The target is a DeoR-like helix-turn-helix domain protein from Rickettsia, and the sequence used here may be one domain of it. Helix-turn-helix domains are best known as DNA-binding folds in bacterial regulators.

The target sequence is: MSRAERINALIVKWQIKVGSNRSNSVDQEIIKNLAVTPFCTINNISKKFSVAFTTAQRAINKLEKLGIILQTSTGKRDKIYCATDILKILEEPTRITENLNS

The binder is a nanobody of 126 residues, numbered sequentially along the chain shown. Its starting sequence is: QVQLQESGGGLVQAGGSLRLSCAASGGDGIIWNMAWFRQAPGKAREFAAGINVVLQTTDYEDSVKGRFTISRDNAKNTMYLQMNSLKPEDTAVYYCAATTRRRSKVVRSASEYDYWGKGTQVTVSS

Here is the predicted structure of the unmutated complex.
């Protein structure tokens, strides 16, 4: 499977895990957005999807509890969360990518 | 800027265990790698163990593999080094290091790390 297909498979898996009813619409939108950019903040989600900060926070906390995203930032404000499993797919070594760390 | 504070060093008998902690705070951005380096008297600072925080991968210098375990509590921004089966050769100042530059693996060179703690002394008596 291509990297794009494997990422899409993760998105589908996570959408099932969260539940696809109408009450989970913010959760579903965040998950789809991780395929485009595998990083998010509560503020960026609040702005992008036009929801209250507390709504975005609740959704992000849920996704973190489910293991979909994890916090990776150092600051106390505007914590950055990442989708580690997507990043692992994107960062897989190939002969072309052997020098990424230098 | 990112600030790093080590703790947990001390004196221990050979065969014993210690757990080092490194609390990270401040700065803006994503910590990509964190690592423990150590420096014995009269020697160069050397890589001991590291973690790619984003990709959740670890790497160990051969002399500590199987004895040392690196981990991180993401919520607390704290990295740990569990050191078991300690030997007199493990005696050193242990430094916590971090970088916010994007990395696809754990990097071992000290020049790759932008932020450093002050170090914590570990002394292993025979």
């Amino acid at each position: 499977m291509s990297r794009a297909e494997r990422i899409n498979a993760l998105i589908v898996k996570w959408q099932i895990k969260v539940g696809s009813n109408r009450s989970n619409s913010v959760d579903q939108e965040i998950i789809k957005n991780l395929a485009v950019t595998p990083f998010c903040t509560i503020n960026n989600i609040s702005k992008k999807f036009s929801v209250a900060f507390t709504t975005a926070q609740r959704a992000i906390n849920k996704l973190e509890k489910l293991g979909i995203i994890l916090q990776t930032s150092t600051g106390k404000r505007d914590k950055i969360y990442c989708a580690t499993d997507i990043l692992k797919i994107l960062e897989e070594p190939t002969r072309i990518t052997e020098n990424l760390n230098s | 800027q990112v600030q790093l504070q080590e703790s947990g060093g001390g004196l221990v008998q050979a065969g014993g265990s210690l757990r080092l902690s490194c609390a990270a705070s401040g700065g803006d951005g994503i910590i990509w790698n964190m690592a423990w380096f150590r420096q014995a008297p009269g020697k160069a600072r050397e890589f001991a163990a590291g973690i790619n925080v984003v990709l959740q991968t670890t790497d160990y210098e051969d002399s500590v593999k199987g004895r040392f375990t690196i981990s991180r509590d993401n919520a607390k921004n704290t990295m740990y080094l569990q050191m078991n089966s300690l030997k007199p050769e493990d005696t050193a100042v242990y430094y916590c290091a971090a970088t916010t530059r994007r990395r696809s693996k754990v990097v071992r060179s000290a020049s790759e790390y932008d932020y450093w703690g002050k170090g914590t002394q570990v002394t292993v008596s025979s």

The site on the target combines a loop stretch, L70 to G75, with the loop residues F39, I80 and C82 and the helix residues E64, T84, L87, K88 and E91. It therefore offers greasy side chains (F39, L70, I80, L87), a run of small polar residues with accessible backbone (T72, S73, T74), and acidic E91 at one edge. In the starting model, the binder's CDR1 covers the loop: G26 makes a backbone hydrogen bond to T74, I31 pairs backbone to backbone with T72, and I30 and W32 pack against F39. In CDR2, V54 rests on T72 and L87, L55 on L87 and E91, and Q56 on L70 and T84. From the framework, the N77 side chain bonds to the backbone of S73, and in CDR3 R102 forms a salt bridge with E91. All structures are modelled, and each effect on binding is a computed judgement drawn from how a structure prediction model scored the interface, not a measurement.

The binding outcome for W32F, V54I and S104L together, with the parent (here the starting design) as the point of comparison, is predicted to be a loss. In the parent, W32 packs on the target's F39, V54 on T72 and L87, and S104 only grazes E91. The mutant settles into no reliable binding pose, so there are no new contacts to compare. One possible reason is that phenylalanine offers F39 a smaller aromatic surface than tryptophan, but the three changes are not separated. The parent stands.

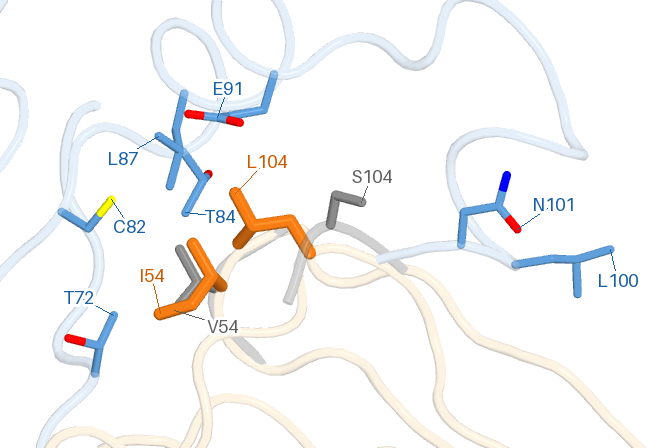
Close-up of V54I and S104L, with target residues T72, T84, L87 and E91 among those drawn; the old side chains are gray, the new ones orange and the target's residues blue. The close-ups each come from a single predicted structure, whose polar contacts are dashed; some don't hold up in repeat predictions, and the text doesn't count them.

Owing to I30P, S104F and V107H, the complex is predicted to weaken. I30 in CDR1 packs on the target's F39 and I80 in the parent, S104 lies at the fringe of E91, and V107 has no lasting contact. The model finds no dependable pose for the mutant. Proline is smaller than isoleucine and probably fills the space beside F39 and I80 less well, though the CDR3 changes may share the blame. The parent is unchanged.

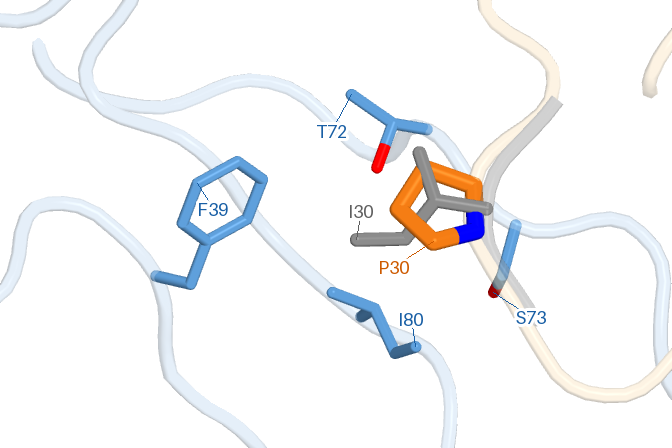
Close-up of I30P, with target residues F39, T72, S73 and I80.

Checked in silico, G26L, G29Y and I30L together look like a binder downgrade. All three sit in CDR1. In the parent, G26 bonds through its backbone to the target's T74, G29 skims T72 to T74 and I80, and I30 packs on F39 and I80. None of these contacts can be traced in the mutant, whose placement is uncertain. Large side chains at two glycines probably crowd the loop, but the trial cannot say which change matters most. The parent carries on as before.

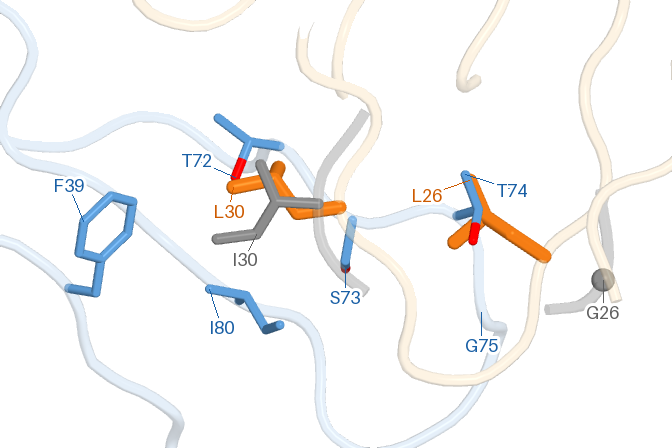
Close-up of I30L and G26L, the variant laid onto the earlier design's pose, with target residues F39, T72, S73, T74, G75 and I80.

If you make R102L in this binder, binding to the target is predicted to go down. R102, in CDR3, holds a salt bridge with the target's E91 in the parent. Leucine has no charge, so it cannot replace that bond, which is the likely reason for the loss. The mutant's pose is too uncertain to show what leucine does instead. R102 stays in the parent.

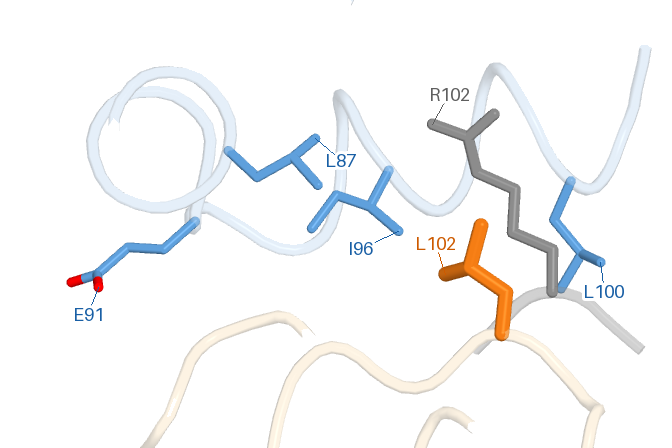
Close-up of R102L, with target residues L87, E91, I96 and L100.

The G26F variant shows reduced predicted binding to the target. G26 touches T74 through its backbone alone, and here it is the only residue altered. With no trustworthy pose for the mutant, the fate of that bond is unknown. The likeliest reason is bulk, since an aromatic ring now has to fit where there was no side chain at all. Glycine is retained.

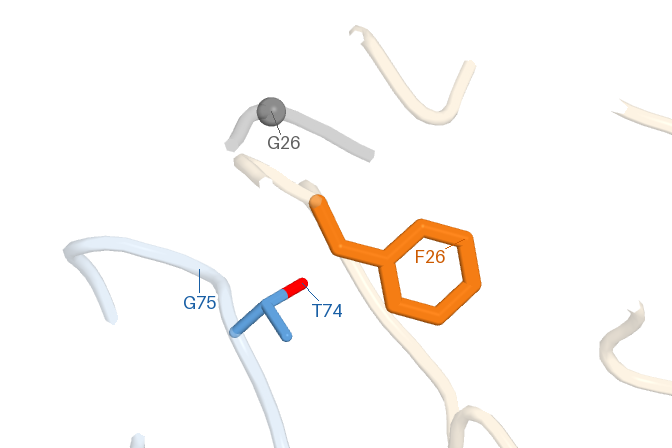
Close-up of G26F, with target residues T74 and G75.

For the G26L variant, binding to the target probably deteriorates, according to the prediction. This change appeared earlier in a group and is now made alone, against the same backbone hydrogen bond from G26 to the target's T74. Again the model gives no clear pose. Leucine is not aromatic, so the shared feature with phenylalanine is size, which suggests that this spot has little room. The parent keeps G26.

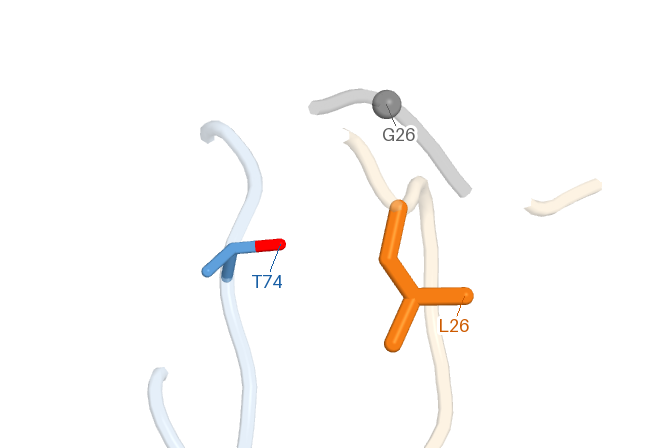
Close-up of G26L, with target residue T74.

The predicted binding outcome for G29R, with the parent as the point of comparison, is a loss. G29 lies in CDR1 and makes only slight contact with the target's T72, S73, T74 and I80. The mutant has no well-defined pose. Arginine brings a long, charged side chain to a mostly uncharged patch, and that probably costs more than it returns. G29 remains.

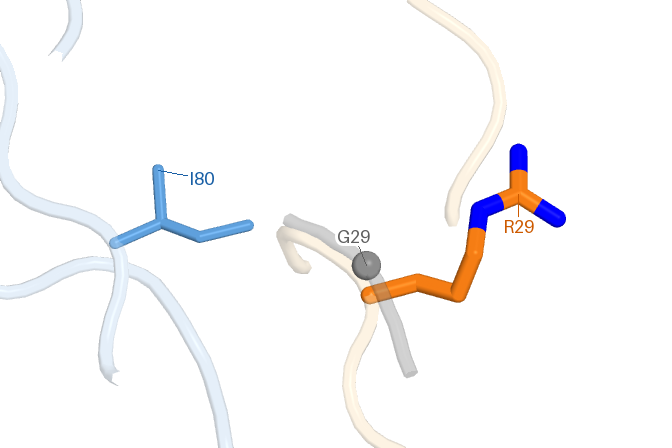
Close-up of G29R, with target residue I80.

Owing to S104E, the complex is expected to weaken. S104, in CDR3, sits at the margin of the target's E91, close to where R102 makes its salt bridge. Glutamate adds a second negative charge near an acidic residue, so repulsion is the probable cause. The mutant's contacts cannot be read with confidence. Serine stays in the parent.

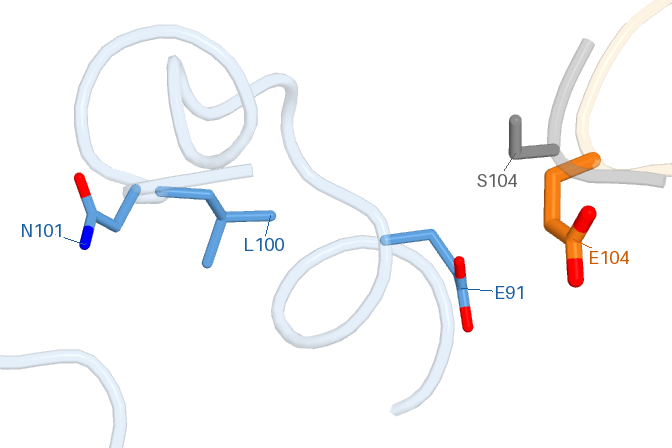
Close-up of S104E, with target residues E91, L100 and N101.

Checked in silico, V54N looks like a binder upgrade. In CDR2 of the parent, V54 packs on the target's T72 and L87 and bonds through its backbone to T84. N54 keeps the backbone bond, gains a hydrogen bond to T72, and packs on F39 and C82. Elsewhere, I31 adds a backbone hydrogen bond to T72, W32 reaches L87, and L55 reaches K88. The likely reason is polarity: asparagine can hydrogen-bond to a threonine through its side chain, and valine cannot. The mutant becomes the parent, carrying N54.

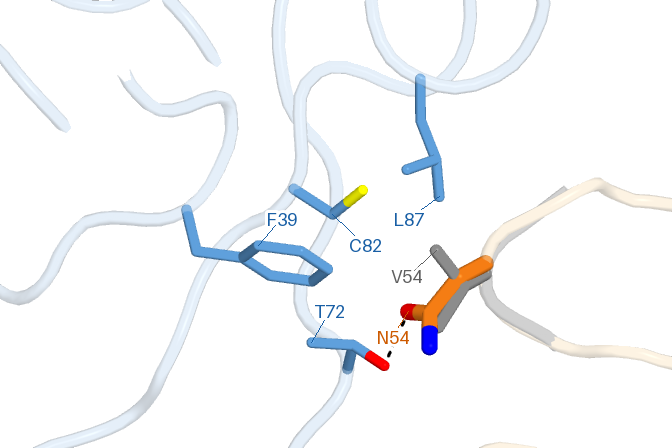
Close-up of V54N, with target residues F39, T72, C82 and L87.

If you make V53T in this binder, binding to the target is predicted to go down. V53 neighbors position 54 in CDR2 and has only light contact with the target's L70 and T72, and T53 has the same. Around it, the N74 side chain gains a hydrogen bond to the backbone of Q71, while N77 loses its bond to the backbone of S73. That is an even exchange, so the contacts do not explain the drop. The parent keeps V53 and N54.

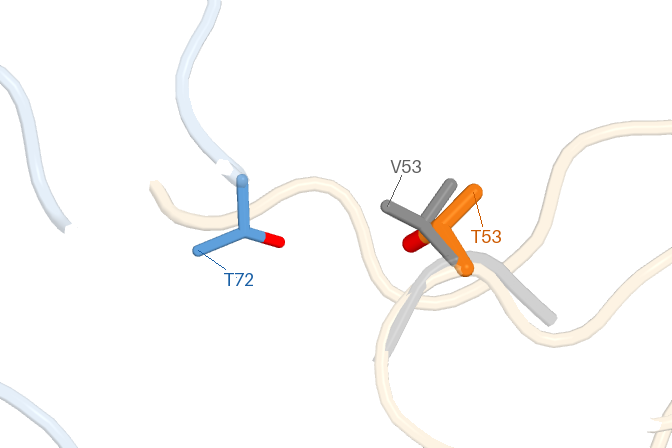
Close-up of V53T, with target residue T72.

The variant with I31D, V53S and L55G shows greatly reduced predicted binding to the target. In the parent, I31 bonds through its backbone to T72 and packs on T74, V53 lies loosely against L70 and T72, and L55 packs on L87, K88 and E91. No firm pose emerges for the mutant. Glycine has no side chain to cover L87, so lost greasy contact probably contributes, though the three changes cannot be told apart. The parent is not altered.

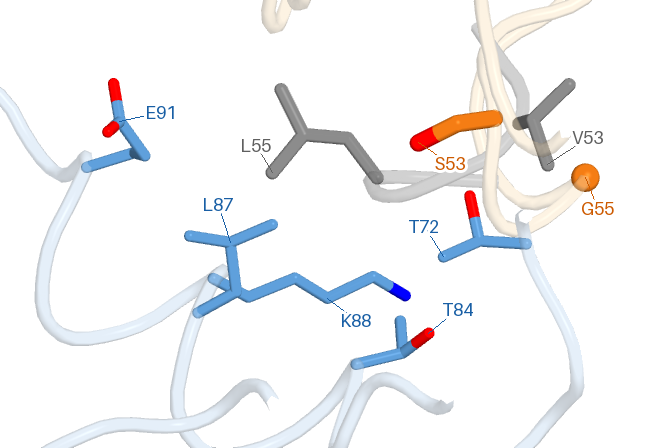
Close-up of L55G and V53S, the variant laid onto the earlier design's pose, with target residues T72, T84, L87, K88 and E91.

For the variant with G27I, N54Q and Q56K, binding to the target probably deteriorates, and the predicted drop is large. In the parent, G27 lightly meets the target's T74 and G75, N54 bonds to T72 and packs on F39 and C82, and Q56 packs on L70 and T84. The model cannot place the mutant reliably. Glutamine keeps asparagine's amide but is longer, so a tight fit at position 54 may be part of the cause; the grouping leaves this open. The parent still carries only N54.

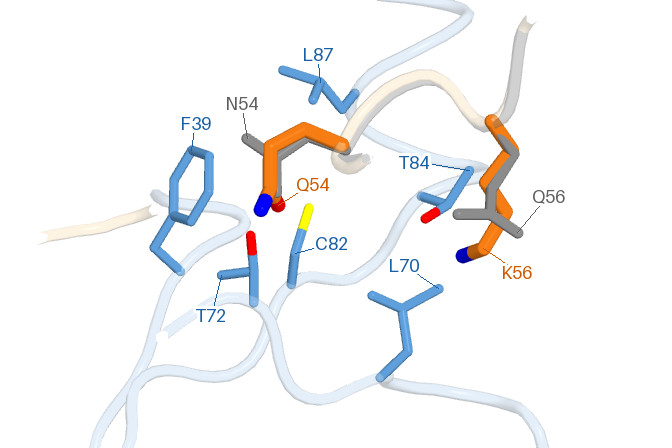
Close-up of N54Q and Q56K, the variant laid onto the earlier design's pose, with target residues F39, L70, T72, C82, T84 and L87.

The predicted binding outcome for G27F, with the parent as the point of comparison, is a gain. G27 only brushes the target's T74 and G75, whereas F27 pairs backbone to backbone with K76 as the whole pose shifts. The binder's R72 and N74 side chains now bond to the backbones of the target's T72 and Q71, and N74 packs on T72. In return, the G26 bond to T74, the I30 packing on T72 and the backbone pairing of I31 with T72 disappear. No contact is recorded for the aromatic ring itself, so the gain seems to come with the new pose. The parent now carries F27 and N54.

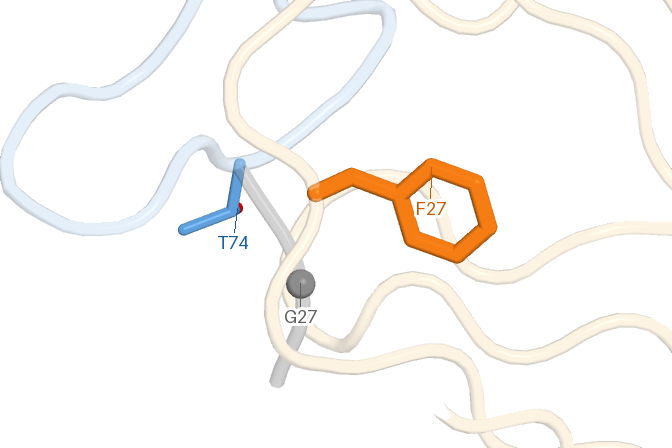
Close-up of G27F, with target residue T74.

Owing to F27G, D28S and N54P, the complex is predicted to strengthen. The first change restores the original glycine. The pose shifts again: G26, G27 and S28 all make backbone hydrogen bonds to the target's T74, V2 packs on T74, and I30 regains T72. P54 packs on F39 and T72 and has a backbone bond to T84, in place of N54's hydrogen bond to T72. The R72 bond to the T72 backbone and N74's contacts with Q71 and T72 are lost. S28 removes a negative charge and P54 adds a compact, greasy surface, but the credit cannot be divided. The parent now carries G27, S28 and P54.

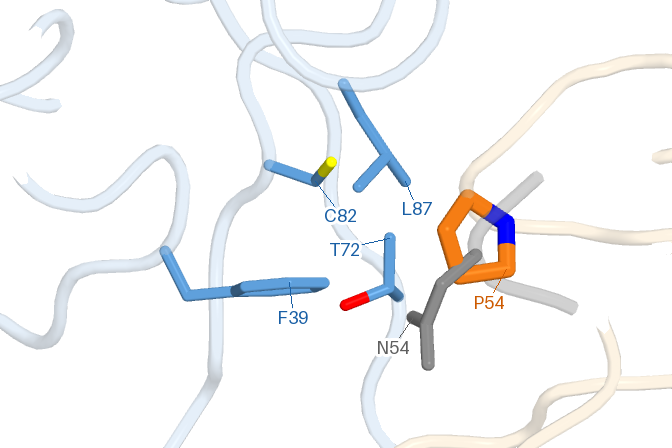
Close-up of N54P, with target residues F39, T72, C82 and L87.

Checked in silico, G26S, I30M and L55S together look like a severe binder downgrade. In the parent, G26 bonds through its backbone to the target's T74, I30 packs on F39, T72 and I80, and L55 packs on L87, K88 and E91. The mutant yields no believable pose. Serine is smaller and more polar than leucine, so it probably covers L87 poorly, but the other two changes may matter as much. The parent is kept.

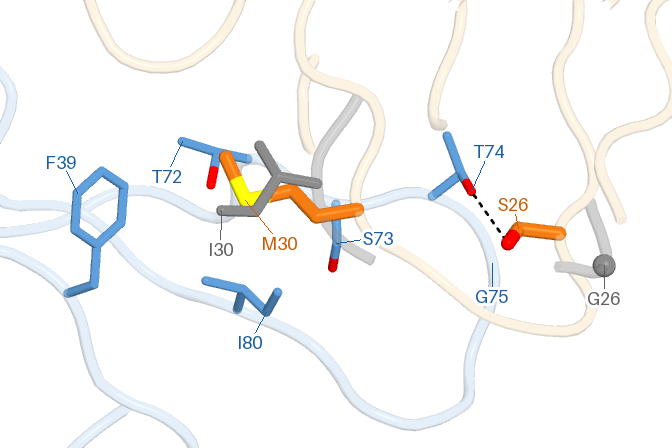
Close-up of I30M and G26S, with target residues F39, T72, S73, T74, G75 and I80.

If you make P54I in this binder, binding to the target is predicted to go down sharply. P54 packs on the target's F39 and T72 and bonds through its backbone to T84. The mutant's pose is unclear, so these contacts cannot be followed. Isoleucine is just as greasy but bulkier, which suggests that size, not polarity, is the difficulty. P54 stays.

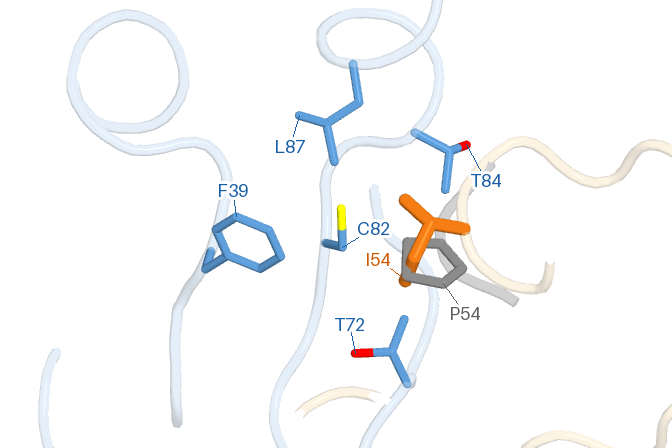
Close-up of P54I, with target residues F39, T72, C82, T84 and L87.

The best design overall is therefore the parent carrying D28S and V54P relative to the start. It is predicted to bind far better than the starting design, with a confidently modelled interface. Its sequence is: QVQLQESGGGLVQAGGSLRLSCAASGGSGIIWNMAWFRQAPGKAREFAAGINVPLQTTDYEDSVKGRFTISRDNAKNTMYLQMNSLKPEDTAVYYCAATTRRRSKVVRSASEYDYWGKGTQVTVSS

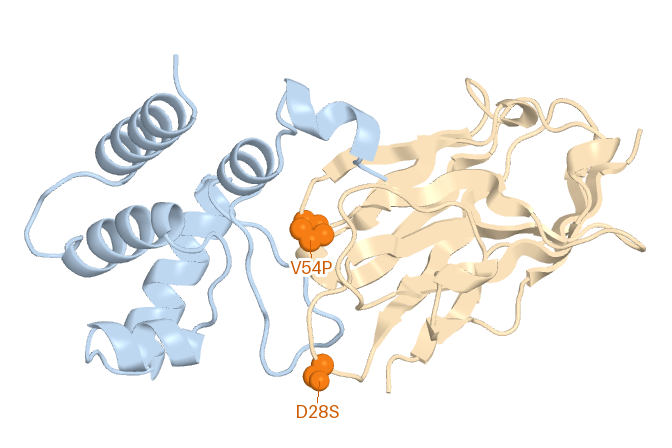
The whole final complex, with the target in pale blue, the binder in pale orange, and the side chains that differ from the start as orange spheres.

The predictions favor a binder that lays a slim CDR1 along the target's T72 to T74. G26, G27, S28 and G29 all reach T74 through their backbones in the final model. Position 26 is best left as glycine: phenylalanine and leucine each fail there alone, and serine fails within a group. Arginine fails alone at position 29. Position 27 is more tolerant, since phenylalanine helps in one background, yet the final design does without it. Serine at 28 is only ever tested in company, so its own value is unknown.

Beside this loop, the target's F39, I80 and L87 call for greasy side chains, supplied by I30, W32 and L55. Every replacement tried at these positions loses, though always alongside other changes. Position 54 wants a compact residue: asparagine improves on valine, and proline appears in the best design, while the longer isoleucine fails badly when tested alone against proline. V53 is also best kept, although the contacts do not show why.

At the acidic edge, E91 calls for a positive charge, which R102 provides and leucine cannot. The predictions advise against adding negative charge nearby, as S104E does, against side chains at G26, and against bulk at position 54.